Q: The starting design is an antibody Fv: VH: QVQLQESGPGLVKPSETLSLTCTVSGGSISNNYSSWIRQPPGKGLEWIGYIFVGRLIKYNPSLKSRVTISVDTAKNQFSLNLNSVTAADTAVYYCARDTFEDISFPYYVRIMDVWGQGTPVTVSS VL: DIVMTQSPLSLPVTPGEPASMSCRSSQSLLGIDGNTRLDWYLQKPGQSPQLLIYLASTRFSGVSDRFSGSGSGTNFTLKISRVEAEDVGVYYCMQLSPSSATFGPGTKVDIK

Its target is a predicted bacterial transcriptional regulator: MYFDQKEFGKRLKEIRMVHGLTQEKLAEELNISWDHLSKIERGARSCSIDLLIAISGYFGVSTDYLLTGKEMSKERNRILSVIRDLTEIAQSL

Co-folded model of the target and the binder:
């Protein structure tokens, strides 16, 4: 799994624009500088974990989506399902 | 199970500061919206404001000039200060917190599902 | 600022019969995810508010299926299929957003 800083910035920009917010307004809401938000959206800077949580809570959007663009819990659930099946086979021997 | 309990003085003199604390038990205060709501006698519910991760802070515009909400993660508490009170601030004060419910990836919703029992505050000479 | 209104403000009910109440918002509560963020609360006499319905129509965990919510945009309805004595109290609708929370004035439900 890789963090793509440019794709993160693109997803954040898209969410912001759908909500009708300027960079300046969103920066104010998140209590960060306009410059910092601009750099994050362009992929020139990563965001802190605290800021990621604030972004997720502000928009009601999962951190999995913000970080990766996909639902990581599906992959974990698939792995857990395979483990359960193997466990059942072992117990029937 | 998460429980919220308001505490503070039940009587405050006019022009003074009302200070209340909400203590959270059975769960962490971190990464949850922490809210204050009040209800004057015989009247409806009025949202006061919230704080989230120490970064997102919003107040009811009618109270914004007088209100401060803060969090103390070490004590698992959040607080309300309301300055320059008058008789109009007499109410039952509730603390509440939101949880996040999944809906459809990537979205989830805040629901204000955990409330304290409320603490009555009277503003009187 | 979003204004929430409710009607009726007082609703006398007969046990065993259905009841219905309305909520209206001054702006659409439809989110970008297609869900309408309108919640319903019941405050029984002497108690804290308790969540009944969220997203206009989703029952909260443990809430009786006698309660149902409907509506979208700006007009919402809460229905009780068969009123019981424990349903007495004040019902509030609420919008919850990143910028604010706004309660309606409440519908007081009493037994006739």

How do they sit together?

A: Every structure and outcome here is computed by a model, with nothing measured. H: and L: mark the binder's heavy and light chains, each numbered sequentially; residues without a prefix are the target's.

CDR-H1 and CDR-H2 lie against the helix bearing I53, A54, G57 and Y58, and CDR-H2 also reaches E29 and L30. CDR-H3 follows the G60 to S62 loop and extends to Y65, K70 and E71. The light chain meets V18, H19 and Y58. This design is the template until a better one replaces it.

Q: What does H:V53->H + H:L56->V + H:F105->R do?

A: H:V53 touches A54, H:L56 sits among L30, A54 and Y58, and H:F105 rests on Y65, K70 and E71. The design is predicted to bind more weakly. Its pose is uncertain, but lost hydrophobic packing is a plausible cause.

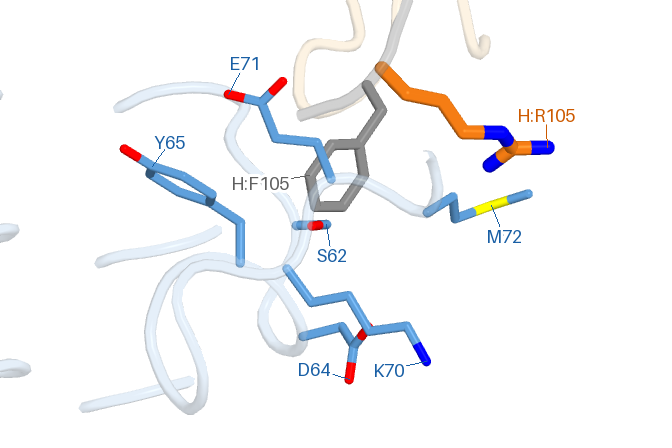
H:F105->R is shown near Y65, K70 and E71, with the old side chain gray, the new one orange and target residues blue. Dashes in these pictures mark polar contacts in a single prediction; the description keeps to bonds found in a majority of the models.

Q: And H:K58->Y + H:Y108->L?

A: H:K58 forms a salt bridge with E29, close to the like-charged K25. H:Y108 hydrogen-bonds to S56 and G60 and lies along G60 to S62. Predicted binding is far weaker. With no reliable pose, the cause stays open.

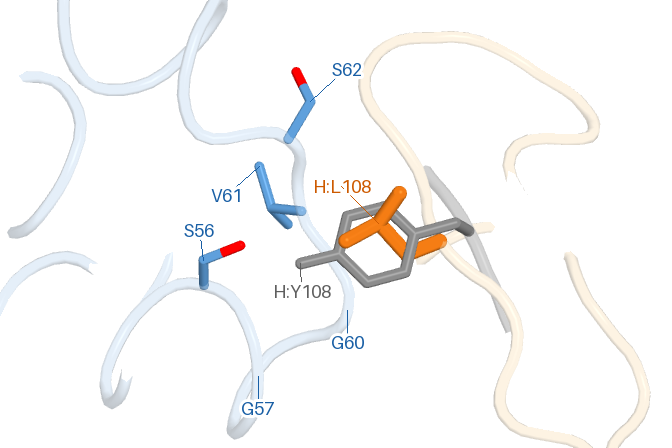
H:Y108->L is overlaid on the template's pose beside S56 and G60.

Q: What about H:E101->I + H:Y108->L + L:G31->D?

A: Of these, only H:Y108 has steady contacts, with S56 and the loop. Predicted binding is about the same, and the template stays. Leucine loses the S56 bonds but keeps the loop packing and the backbone bond to G60, while H:Y107 leaves V61. This suggests the tyrosine hydroxyl is dispensable.

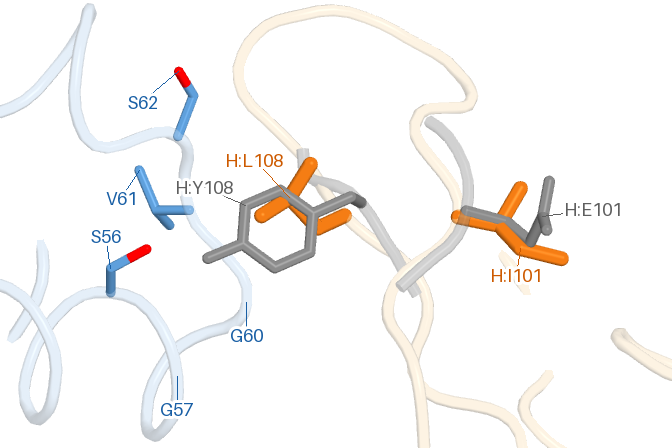
H:Y108->L + H:E101->I appears with S56, G60 and V61.

Q: How does H:K58->H + H:P106->M + H:Y107->V fare?

A: H:K58 pairs with E29, and H:Y107 touches V61. H:P106 rests against V61 and Y65 and shares a backbone hydrogen bond with S62. The design is predicted to bind more weakly and cannot be placed with confidence. Losing the rigid proline may loosen CDR-H3.

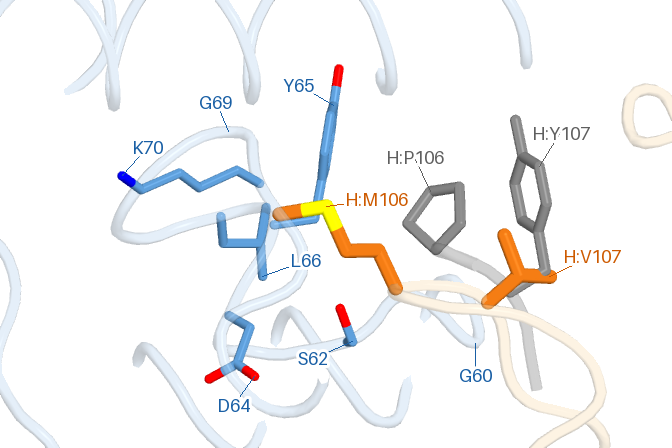
H:P106->M + H:Y107->V is laid onto the template's pose near S62 and Y65.

Q: What happens with H:F52->E + H:Y107->W?

A: H:F52 covers I53, A54 and G57, while H:Y107 meets V61. Much weaker binding is predicted. The pose is unresolved, though burying a carboxylate against that nonpolar patch would probably be costly.

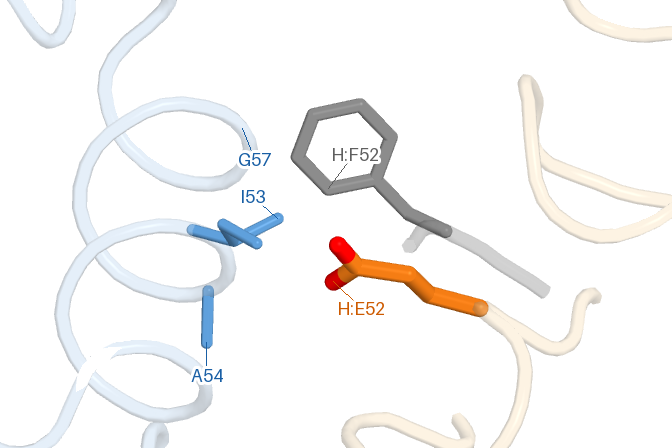
H:F52->E is drawn with I53, A54 and G57.

Q: And H:Y33->E + H:Y107->M?

A: H:Y33 lies on G57 and hydrogen-bonds to its backbone; H:Y107 contacts V61. This pair is predicted to bind far more weakly. No dependable structure emerges, and either lost ring, or the added charge, could be responsible.

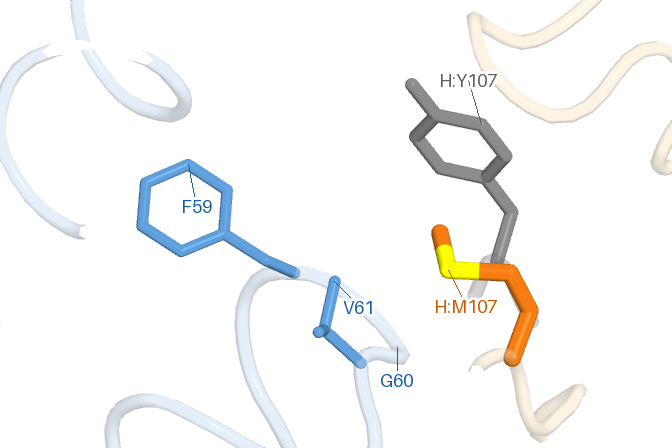
H:Y107->M appears beside F59, G60 and V61.

Q: What comes of H:F105->R + H:P106->A?

A: Both residues touch Y65, with H:F105 also on K70 and E71, and H:P106 on V61 and S62. Binding is predicted to weaken. The geometry is uncertain, but removing both rings probably leaves Y65 less well covered.

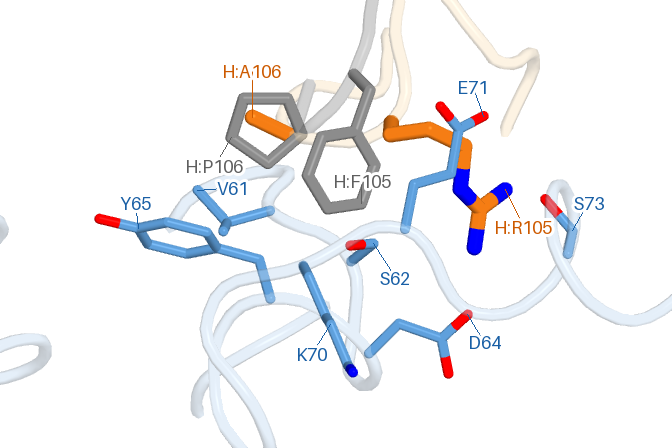
H:F105->R + H:P106->A is superimposed on the template's pose near V61, Y65 and E71.

Q: How about H:L56->S + H:P106->D + H:Y108->E?

A: H:L56 contacts L30, A54 and Y58, and the other two line the loop around V61. The design is predicted to bind much more weakly, with no trustworthy pose. Three polar replacements probably suit these packing sites poorly.

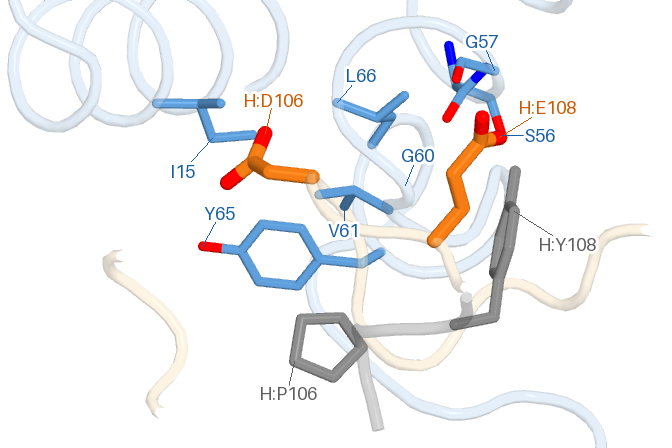
H:P106->D + H:Y108->E is overlaid on the template's pose by G60, V61 and Y65.

Q: What does H:F105->V + L:P98->Q do?

A: H:F105 spans Y65, K70 and E71, and L:P98 touches Y58. Weaker binding is predicted. Glutamine still meets Y58, but valine reaches only E71, so the smaller side chain is the likelier cause.

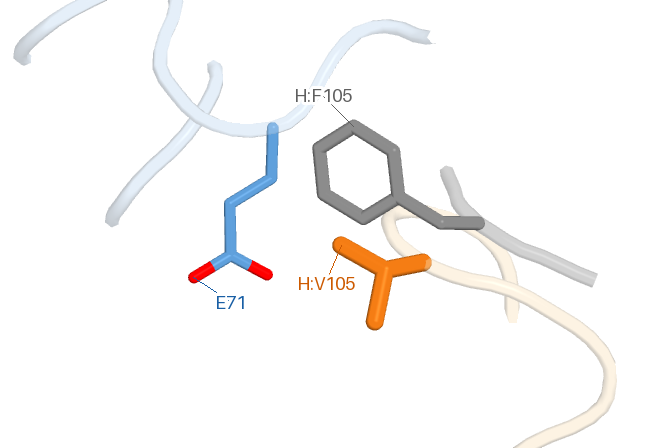
H:F105->V is shown beside E71, with the old binder laid onto the new pose.

Q: And H:K58->V + H:Y107->M?

A: The lysine pairs with E29 and the tyrosine leans on V61. Predicted binding falls sharply. Without a credible pose, contacts cannot explain the drop.

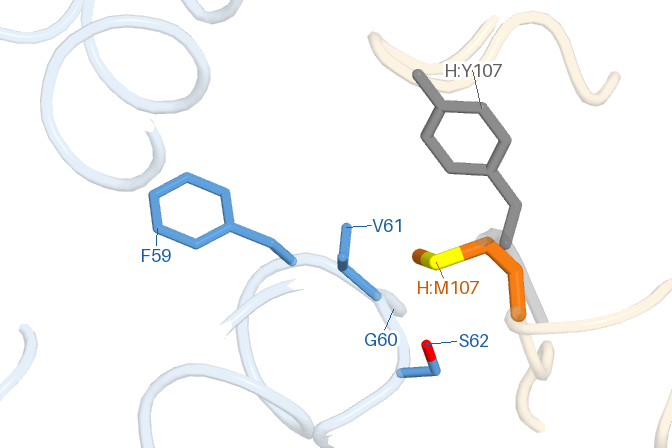
H:Y107->M is placed on the template's pose near F59, G60 and V61.

Q: What about H:K58->F + H:Y108->R + L:I32->V?

A: H:K58 sits by E29 and K25, H:Y108 engages S56 and the loop, and L:I32 touches V18 and H19. The design is predicted to bind more tightly and becomes the template. H:F58 packs against E29 and Y58. H:R108 hydrogen-bonds to S56 and G60 but loses the loop packing, and L:V32 keeps both partners. Aromatic packing may be worth more than a salt bridge beside a like charge, though no mutation is isolated.

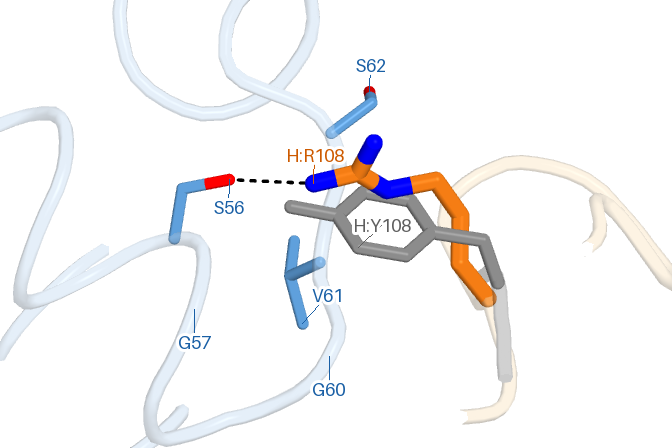
H:Y108->R is drawn with S56, G60 and V61.

Q: How does H:F58->K + L:V32->I fare?

A: H:F58 rests on E29 and Y58, and L:V32 on V18 and H19. Reverting them is predicted to weaken binding. Lysine regains the E29 salt bridge but loses Y58, while isoleucine meets the same residues as valine. That points toward phenylalanine as the useful member of the pair.

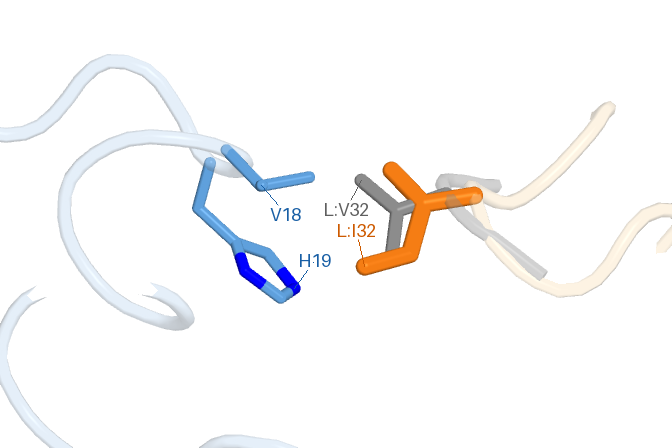
L:V32->I appears next to V18 and H19.

Q: What happens with H:L56->I + H:R108->Y?

A: H:L56 fits among L30, A54 and Y58; H:R108 bonds to S56 and G60. The design is predicted to bind far more weakly, and its placement is unclear. Since tyrosine fits in the starting design, isoleucine's branching near the backbone may be the problem.

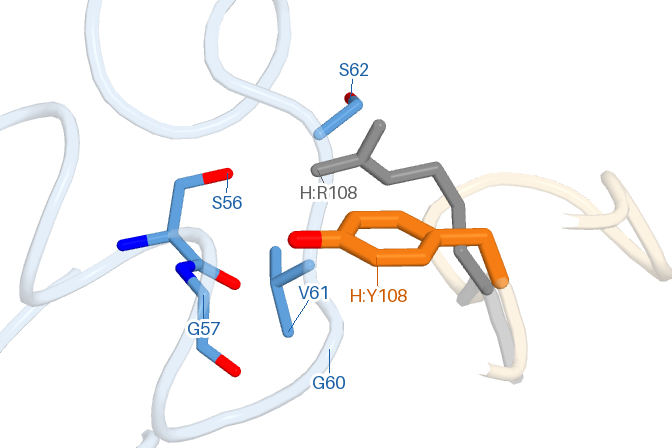
H:R108->Y is laid onto the template's pose beside S56 and G60.

Q: And H:Y33->F + H:R108->F?

A: H:Y33 touches and hydrogen-bonds to G57, while H:R108 bonds to S56 and G60. Tighter binding is predicted, making this the template. H:F33 stays on G57 without the hydrogen bond, and H:F100 loses its contact there. H:F108 keeps the G60 backbone bond and restores packing along G60 to S62, which may outweigh the lost polar contacts.

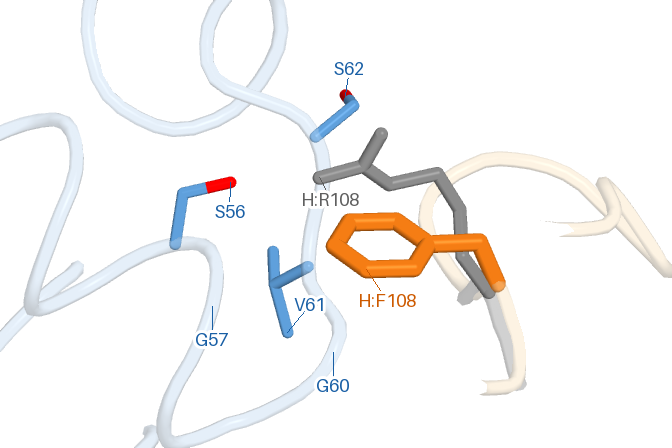
H:R108->F is shown with G60, V61 and S62.

Q: What comes of H:Y107->M + L:S99->R?

A: H:Y107 lies on V61, and L:S99 only grazes E29. This design is predicted to bind much more weakly. Methionine keeps V61, and arginine forms a salt bridge with E29 near K25. Elsewhere, H:F100 regains G57, but H:F58 loses Y58 and H:F105 trades Y65 and K70 for S62. The tyrosine may help hold CDR-H3 in shape.

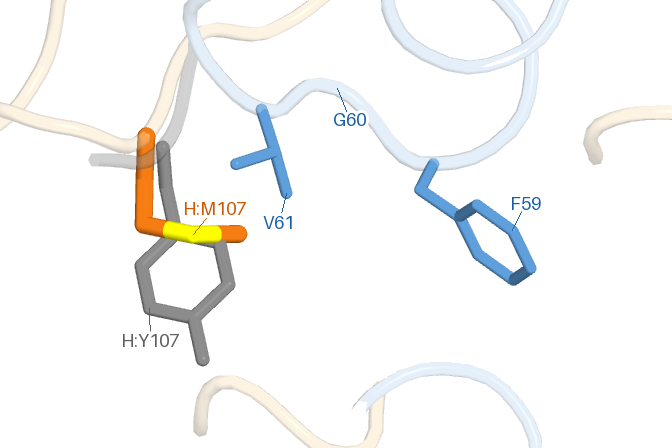
H:Y107->M appears near F59 and V61, with the old binder superimposed on the new pose.

Q: How about H:L56->F + H:F108->L?

A: H:L56 meets L30, A54 and Y58, and H:F108 covers G60 to S62. Far weaker binding is predicted, without a reliable pose. Leucine at heavy position 108 is tolerated in one earlier design, so the ring may fit poorly in the space H:L56 fills.

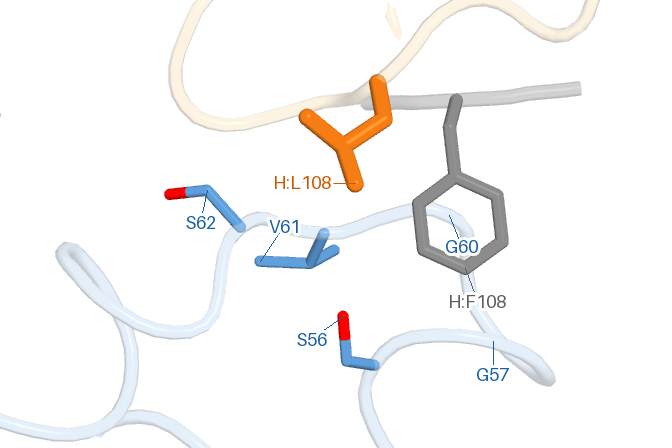
H:F108->L is drawn beside G60, V61 and S62.

Q: What does H:D113->N + L:S99->R do?

A: H:D113 has no lasting target contact, and L:S99 just brushes E29. The design is predicted to bind more tightly and becomes the template. L:R99 forms a salt bridge with E29 despite nearby K25, H:N31 picks up an I53 contact, and H:N113 has no steady partner. The bridge may help, though an indirect effect of asparagine is possible. The earlier loss with this same arginine now seems attributable to H:Y107->M.

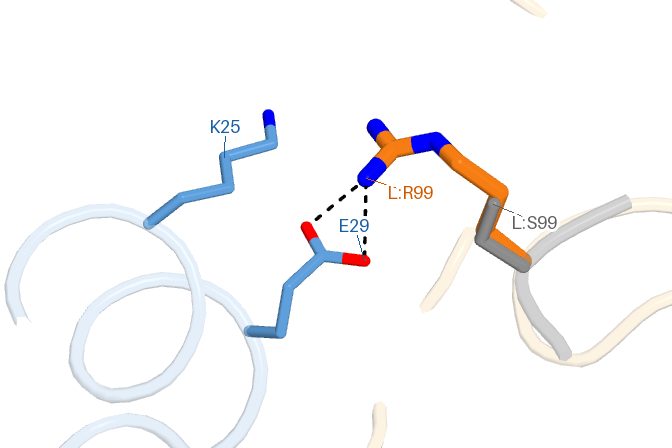
L:S99->R is shown with K25 and E29, the old binder overlaid on the new pose.

Q: Which design is best overall?

A: That one, which is predicted to bind far more tightly than the start and has a confidently modelled interface. It carries H:Y33->F + H:K58->F + H:Y108->F + H:D113->N + L:I32->V + L:S99->R.

Its sequence is: VH: QVQLQESGPGLVKPSETLSLTCTVSGGSISNNFSSWIRQPPGKGLEWIGYIFVGRLIFYNPSLKSRVTISVDTAKNQFSLNLNSVTAADTAVYYCARDTFEDISFPYFVRIMNVWGQGTPVTVSS VL: DIVMTQSPLSLPVTPGEPASMSCRSSQSLLGVDGNTRLDWYLQKPGQSPQLLIYLASTRFSGVSDRFSGSGSGTNFTLKISRVEAEDVGVYYCMQLSPRSATFGPGTKVDIK

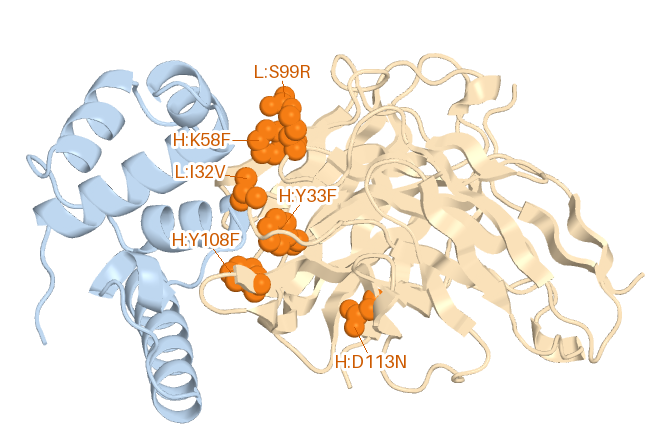
The whole final complex shows the target in pale blue, the binder in pale orange and side chains that differ from the start as orange spheres.

Q: So what does this target want from a binder?

A: The predictions favor broad nonpolar packing, though the mutations come in groups, so each position's preference is an inference. On the helical face, they favor rings at H:F33, H:F52 and H:F58, with H:V53 and H:L56 against A54. H:R55 adds backbone hydrogen bonds to L30 and N31, while L:V32 and L:P98 supply small nonpolar contacts.

In CDR-H3, they favor H:F105 and H:P106 on Y65, tyrosine at H:Y107, and H:F108 along the loop, with the backbone bonds to G60 and S62 intact. The hydroxyls at heavy positions 33 and 108 appear unnecessary, and L:R99 can provide E29's positive partner.

They disfavor designs that put acids on the packing sites, reshape H:L56 even conservatively, or replace the rings from H:F105 to H:Y107.